# Mutating a nanobody against a DUF1801 protein

The target was a DUF1801 domain-containing protein from a Saprospiraceae bacterium. Its binding site combined β-strands and neighbouring loops, presenting aromatic side chains among many lysines and arginines. All structures and outcomes here were computed, so statements about binding reflect modelled interfaces rather than measurements.

Target sequence: MQHSNFKSVSEFLDYLPEGELAIVNALREIVLESIPDVTERLSYNVPYYYRHRRICFIWPSSIPWGKVEMNGVLLGICEGDLLREDHYFSLADRKKVAARTFFSTSDIDEDLIRYYLVEAVKIDNTFSPIKRKYDT

Starting nanobody: QVQLQESGGGLVQAGGSLRLSCAASGSFDSDDPMGWYRQAPGKQRELVAHSLLDFLTNYADSVKGRFTISRDNAKNTVYLQMNSLKPEDTAVYYCNAIDDRTPYGVNTYWGQGTQVTVSS

Computed backbone of the complex, before any changes:
């Protein structure tokens, strides 16, 4: 599928099929509620969520290059190799990204996702902030 | 601060193969995006391939099925295996690394380039 780069999260959301949009909206709400002082920014045409560093991202199957199973929406935790191992998020053959793909809003365990996002924030707190000087 | 050093370019006959290497030094995270761009005389620099999120790879349509990007994180090195080379692949090939770890935007780093010349 070819498409122009999205200029905003709103434009990204407007592009999505109804089923994927419902899942993305549900996951996005959980992410924004669970991560304090979060910055949401598009990277590779999908939303990424930052504090000191990348924490997580949401990749619907309709956006190319994510290799997400058809009609699915993937939530990935960027430092997922530092999370407690269980079967809800999986590294699979990845080195750092622990992920889960959702196929309906009924697949979403909000309390469990919130738990893992809070753990991801604790990991992010251990990183030194990368300093950025104001336009110098 | 990231420094990139390409190697492996050269002259090859059409149908041949080359393997480019790019070693990264300095402060570089093993899961930061790395990739290859190329620039032919009189043309704009174009994406050839890049590696994202330690498992996602993307290719320009013109090289799909012929070129393969791979990564050895223990050596902080990205490779481009180029098979079935055509004269149209003749270009300077640039290694690229992207630091997108922070909310403030992206820092982009480039190597000096390595020449690939494909003769008919």
């Amino acid at each position: 599928m070819q498409h122009s780069n999205f200029k905003s999260v709103s434009e990204f959301l407007d592009y999505l099929p109804e089923g994927e949009l419902a899942i993305v909206n549900a996951l996005r709400e959980i992410v924004l509620e669970s991560i304090p002082d979060v910055t949401e920014r598009l990277s590779y045409n999908v939303p990424y969520y930052y504090r000191h560093r990348r924490i997580c991202f949401i990749w619907p199957s309709s956006i190319p290059w994510g290799k997400v199973e058809m009609n699915g929406v993937l939530l990935g935790i960027c430092e997922g190799d530092l999370l407690r191992e269980d079967h809800y998020f999986s590294l699979a053959d990845r080195k750092k990204v622990a992920a889960r793909t959702f196929f309906s809003t009924s697949d979403i365990d909000e309390d469990l996702i919130r738990y893992y996002l809070v753990e991801a924030v604790k990991i992010d707190n251990t990183f030194s902030p990368i300093k950025r000087k104001y336009d110098t | 601060q990231v420094q990139l050093q390409e190697s492996g370019g050269g002259l090859v006959q059409a149908g041949g193969s080359l393997r480019l290497s790019c070693a990264a030094s300095g402060s570089f995270d093993s899961d930061d995006p790395m990739g290859w761009y190329r620039q032919a005389p009189g043309k704009q620099r174009e994406l050839v391939a890049h590696s994202l999120l330690d498992f996602l790879t993307n290719y320009a349509d013109s090289v799909k099925g012929r070129f393969t990007i791979s990564r050895d994180n223990a050596k902080n090195t990205v490779y481009l295996q180029m098979n079935s080379l055509k004269p149209e692949d003749t270009a300077v090939y640039y290694c690229n690394a992207i630091d997108d770890r922070t909310p403030y935007g992206v820092n982009t780093y480039w190597g000096q380039g390595t020449q690939v010349t494909v003769s008919s």

Residues are numbered sequentially along each chain, without an antibody numbering scheme. Each candidate was made from, and compared with, the incumbent, meaning the best design so far.

## D31L

With D31L in CDR1, the nanobody was predicted to bind more weakly. The aspartate had formed salt bridges with target R54 and K96, despite lying near the like-charged E79. The candidate could not be placed reliably, perhaps because leucine offered this basic patch no complementary charge.

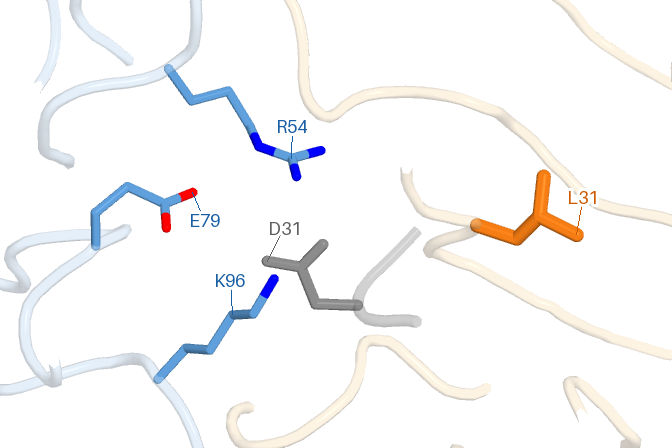
D31L laid onto the earlier design's pose near target R54, E79 and K96, with the old side chain gray, the new one orange and target residues blue. Throughout, dashed lines are the polar contacts of just the one model drawn; the discussion ignores those that don't recur across predictions.

## N58G, D100V and Y104I

Combining N58G in CDR2 with D100V and Y104I in CDR3 gave an expected much weaker binder. N58 had rested against target W65, D100 had bonded to target Y44 and R54, and Y104 had lain against target R132. No dependable pose emerged, and no single mutation could be blamed.

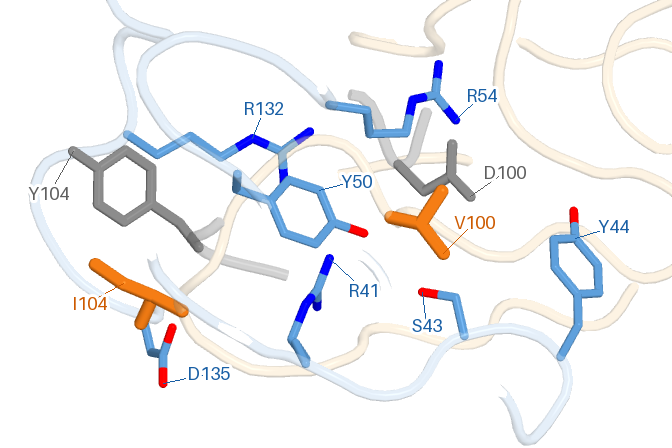
D100V and Y104I near target R41, Y44, R54 and R132.

## L52F

The CDR2 mutation L52F left predicted binding about the same. Phenylalanine kept leucine's contact with target Y44 and added W59, but binder L53 and L56 lost contact with target Y48 and K67, respectively. Gains and losses apparently cancelled, and the starting design remained the incumbent.

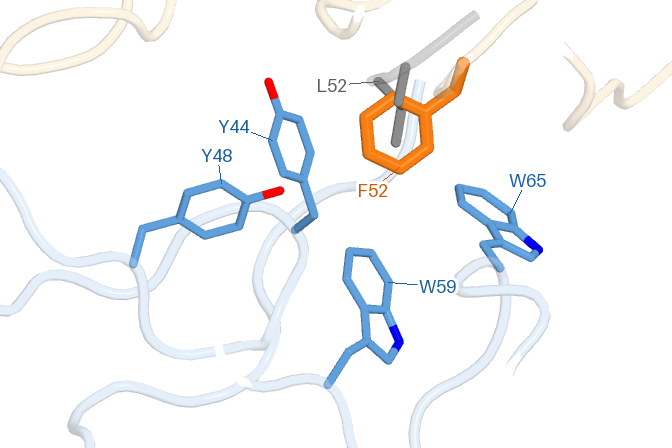
L52F beside target Y44, Y48, W59 and W65.

## T102I

The candidate carrying T102I in CDR3 was expected to be a weaker binder. Threonine had touched target I130 while its backbone hydrogen-bonded to target R41. Isoleucine is also β-branched but lacks a hydroxyl, which may have mattered, although the pose was too uncertain to show why.

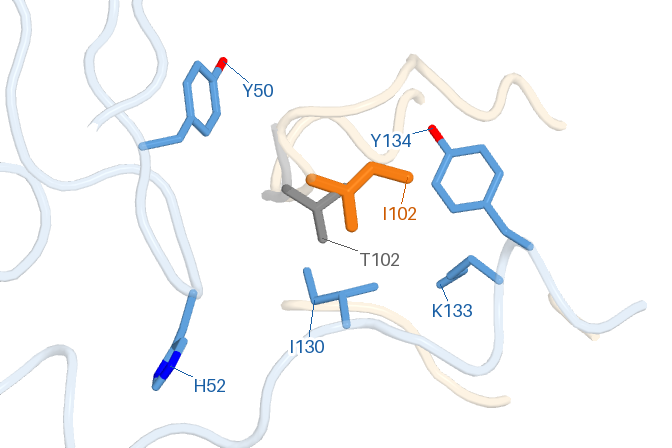
T102I near target Y50, H52 and I130.

## N58D, I98K and T102Y

Together, N58D in CDR2 and I98K and T102Y in CDR3 were predicted to make the nanobody bind more tightly. D58 stayed against target W65 and added a hydrogen bond to it. Y102 kept the backbone bond to target R41 and the contact with I130, and also reached R53, plausibly because a flat ring lies well along arginine. Position 98 made no lasting contact before or after.

Binder D100 also switched its salt bridge from target R54 to R41. The credit could not be divided, and all three mutations entered the new incumbent.

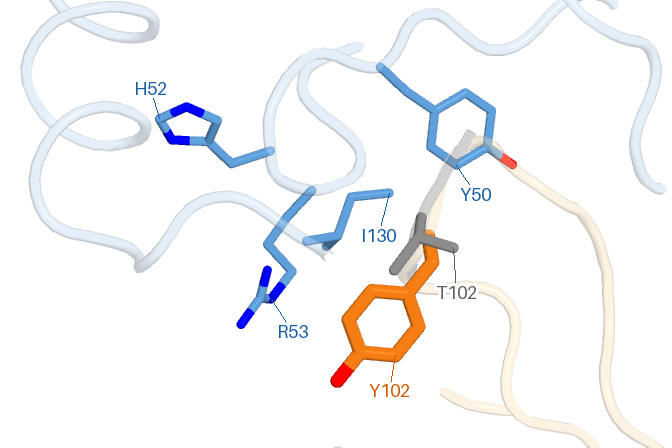
T102Y among target Y50, H52, R53 and I130.

## L53I, L56Q and G105D

Predicted binding was far weaker with L53I and L56Q in CDR2 and G105D in CDR3. L53 had grazed target Y48 and F57, L56 had leaned on target K67, and the backbone of G105 had bonded to target R41. Lost hydrophobic surface or lost glycine flexibility might have been responsible, but there was no trustworthy pose to consult.

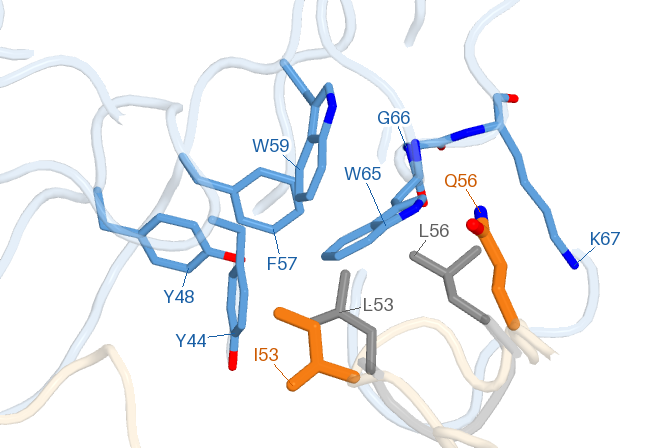
L53I and L56Q laid onto the earlier design's pose near target Y48, F57, W59 and K67.

## S30P

S30P in CDR1 produced an expected stronger binder and was carried forward. Like serine, proline only brushed target K96, but neighbouring binder D31 regained a salt bridge to that lysine. Because proline restricts the backbone, it may have helped by holding the loop in a useful shape.

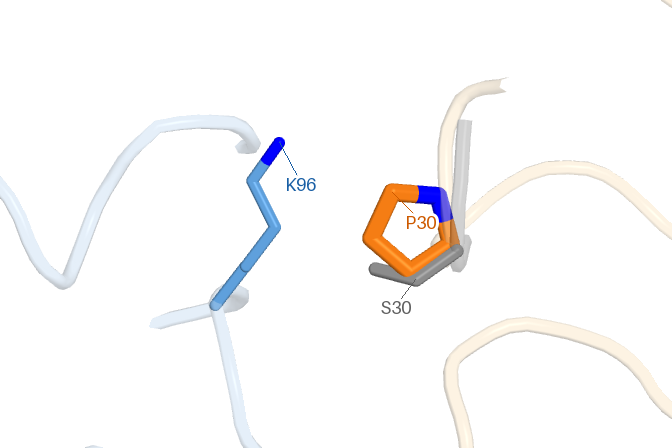
S30P beside target K96.

## D32P, D100Q and Y104F

A candidate with D32P in CDR1 and D100Q and Y104F in CDR3 was predicted to bind far more weakly. D32 and D100 had formed salt bridges with target R54 and R41, respectively, and Y104 had touched target I130. Removing two acids from opposite a basic surface could have been costly, though the unresolved pose left the cause open.

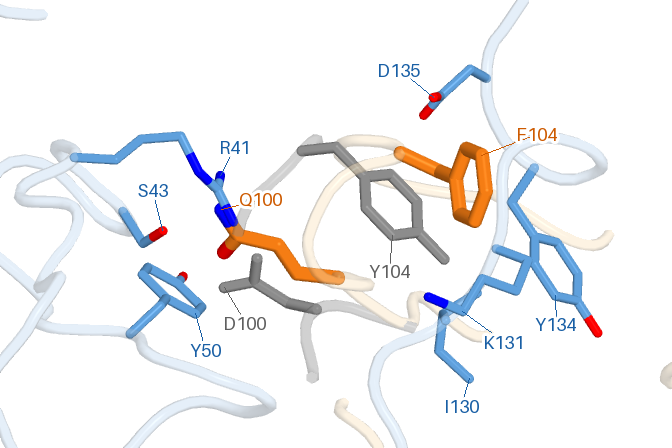
D100Q and Y104F laid onto the earlier design's pose near target R41, S43, Y50 and I130.

## L56W

L56W in CDR2 was expected to make a much stronger binder, and this candidate became the incumbent. Leucine had reached only target G66 and K67. Tryptophan kept both, extended to target W59, W65, V68 and L74, and made a backbone hydrogen bond to W65. Its broad indole ring probably filled a largely hydrophobic recess that leucine had left partly empty, outweighing the loss of binder D31's salt bridge to target K96.

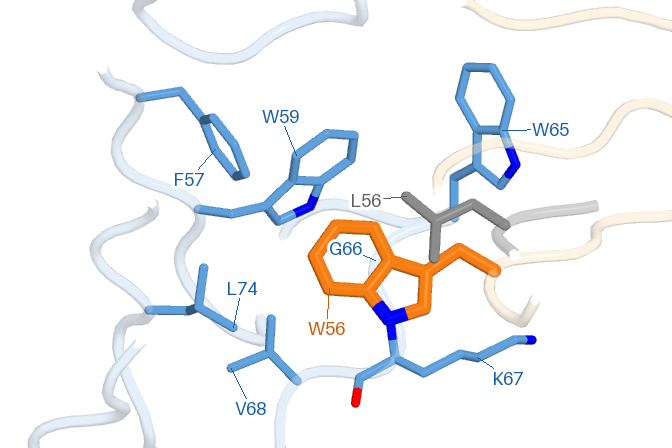
L56W among target W59, W65, G66, K67, V68 and L74.

## L52F with W56 present

On this background, L52F was predicted to bind more weakly. The CDR2 leucine now touched target W59 and W65, and phenylalanine added Y44. However, binder W56 lost its backbone bond to target W65, D58 lost its packing there, and D100 lost its salt bridge to target R41. A ring tolerated earlier may have become too bulky once tryptophan occupied the same region.

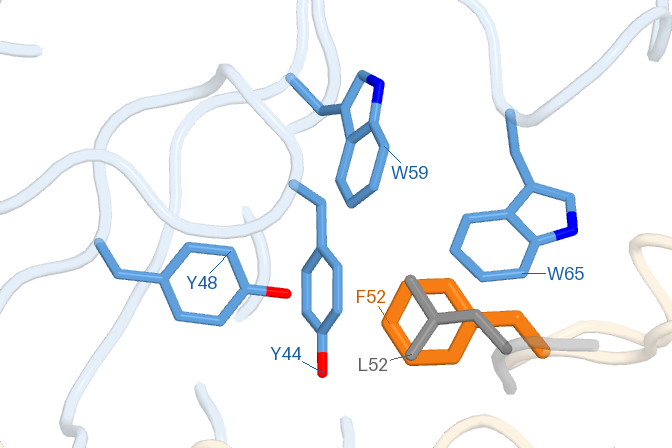
L52F near target Y44, Y48, W59 and W65.

## L53F

L53F in CDR2 made no real difference to predicted binding and was not kept. The ring preserved leucine's contacts with target R94 and V97 and added F57, while binder D58 lost its packing on target W65. There seemed to be room for a larger residue, but no net reward.

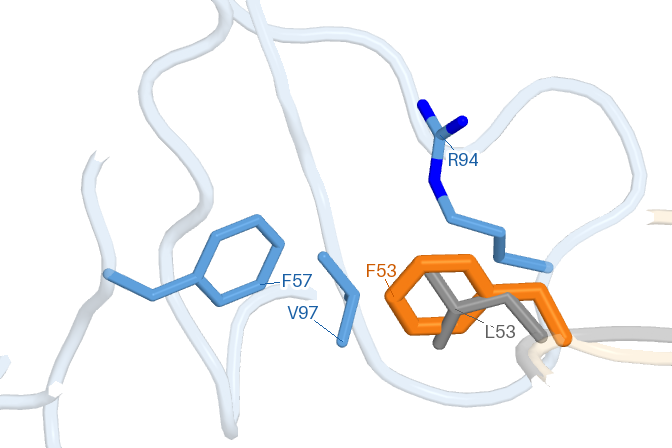
L53F beside target F57, R94 and V97.

## D100G, Y104D and N107P

The CDR3 mutations D100G, Y104D and N107P yielded an expected far weaker binder. Glycine gave up the aspartate's bonds to target R41, S43, Y44 and Y50, retaining the backbone bond to R54. D104 traded packing on target I130 and R132 for a salt bridge to R41, and position 107 stayed clear of the target. The pose shifted, bringing binder R101 near the like-charged target R53.

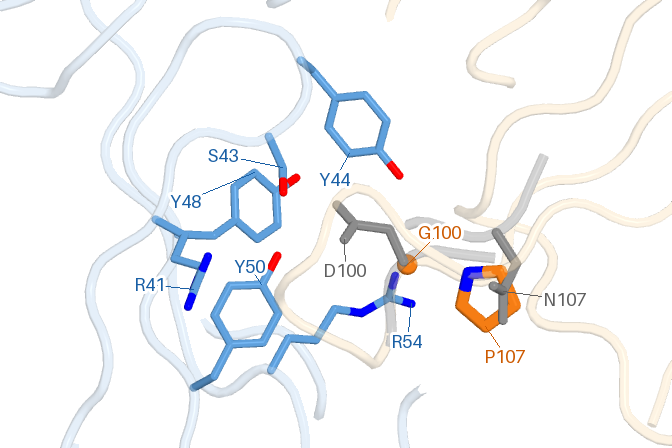
D100G and N107P, with target R41, S43, Y44, Y50 and R54.

## D100G

Alone, D100G left predicted binding essentially unchanged and was not adopted. The salt bridge to target R41 disappeared, but the glycine backbone hydrogen-bonded to target Y44, Y50 and R54. Binder D32 also gained a bond to target Y44, and binder D61 paired with target K67. Such compensation may explain why a well-connected side chain proved dispensable.

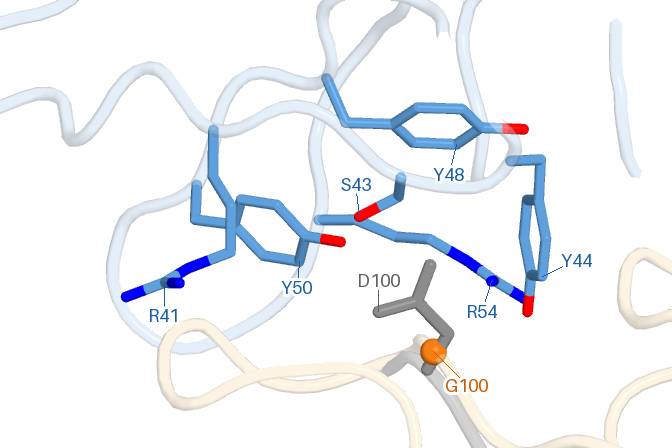
D100G near target R41, S43, Y44, Y50 and R54.

## N107P

By itself, N107P was predicted to bind much more weakly. Neither residue at this CDR3 position held any steady contact with the target, so direct interactions did not explain the result. Proline may have distorted the base of the loop, and more distant contacts did change, with binder D31 leaving target V97. This mutation alone could have accounted for the triple mutant's predicted decline.

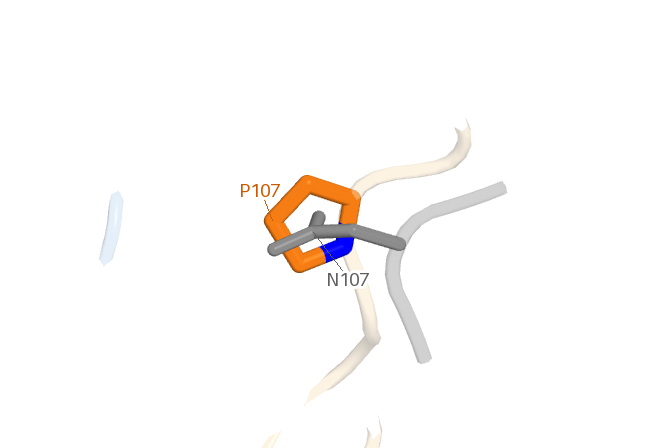
N107P, with no target residue close enough to be drawn.

## L52F, F55L and G105Y

L52F and F55L in CDR2, joined by G105Y in CDR3, gave an expected much weaker binder. Position 52 exchanged target W65 for Y44, position 55 moved from target D93 to G66, and Y105 touched target I130 in place of glycine's backbone bond to R41. Binder W56 again lost its backbone bond to target W65, as with L52F alone on this incumbent, but individual effects could not be separated.

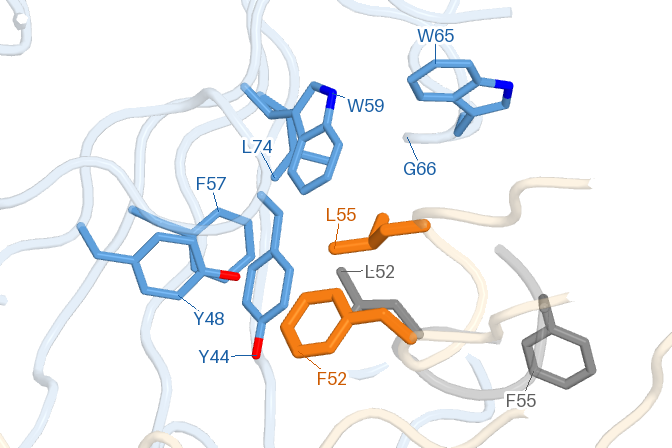
L52F and F55L near target Y44, W59, W65 and G66.

## H50V

Predicted binding became far weaker with H50V in CDR2. Valine still touched target W65, as histidine had, but binder W56's hydrogen bonding to that residue rearranged and binder L53 left target R94 and V97. The flat, polar histidine may have supported the loop in a way that valine could not.

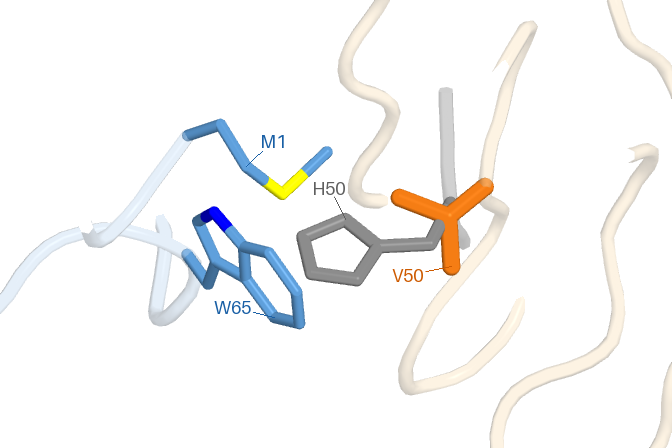
H50V beside target M1 and W65.

## P33G, L53I and D54S

With P33G in CDR1 and L53I and D54S in CDR2, the candidate was predicted to bind much more weakly. Proline had nestled against target Y44 and W65, whereas glycine merely grazed Y44. I53 retained target R94 and V97, and position 54 still only skimmed target K95. Losing the proline's packing and rigidity was a plausible cause, though it was never tested alone.

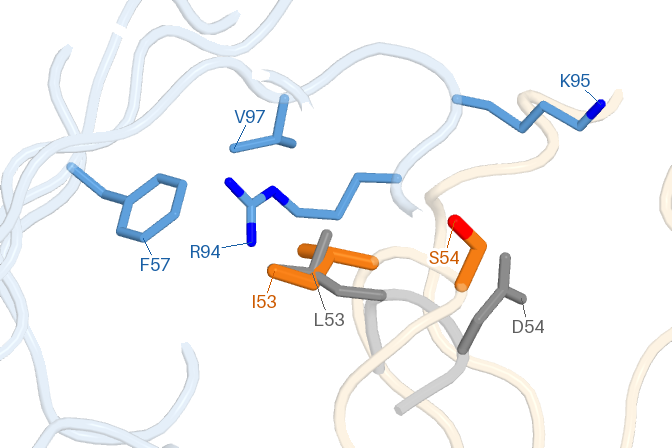
L53I and D54S near target F57, R94, K95 and V97.

## The resulting design

The best design carried S30P, L56W, N58D, I98K and T102Y. Its interface was modelled with confidence, and it was expected to be a far stronger binder than the starting nanobody.

Final sequence: QVQLQESGGGLVQAGGSLRLSCAASGSFDPDDPMGWYRQAPGKQRELVAHSLLDFWTDYADSVKGRFTISRDNAKNTVYLQMNSLKPEDTAVYYCNAKDDRYPYGVNTYWGQGTQVTVSS

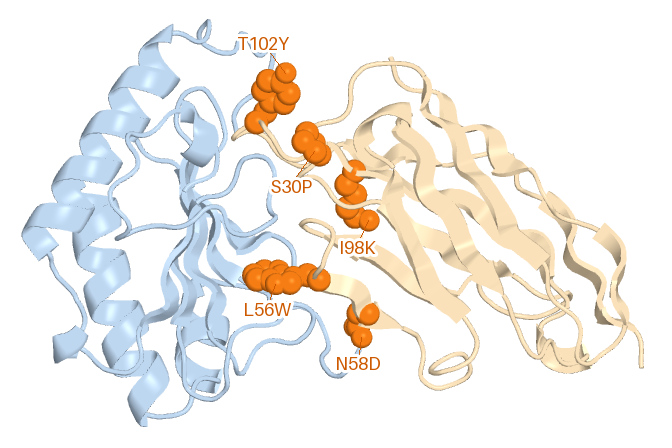
The whole final complex, with the target pale blue, the binder pale orange and side chains that differ from the start as orange spheres.

## What this target wants from a binder

Most clearly, the predictions favored a large aromatic residue at binder position 56, where tryptophan lay among target W59, W65, V68 and L74. Around target W65, they favored keeping binder H50 and a modest leucine at 52, with P33 and D58 completing the packing.

Facing target R54 and K96, they favored an acidic CDR1 with proline at 30. Binder D29 and D32 supplied the final salt bridges, and aspartate had been preferred to leucine at 31. CDR3 held target R41 and R54 largely through backbone hydrogen bonds, while binder Y102 and Y104 covered target I130 and nearby arginines. Support for D58, K98 and Y102 applied only to the three together.

Binder position 53 tolerated phenylalanine and position 100 tolerated glycine, neither with any predicted gain. The predictions argued against leucine at 31, valine at 50, phenylalanine at 52 alongside W56, isoleucine at 102 and proline at 107, even though that position made no steady contact with the target.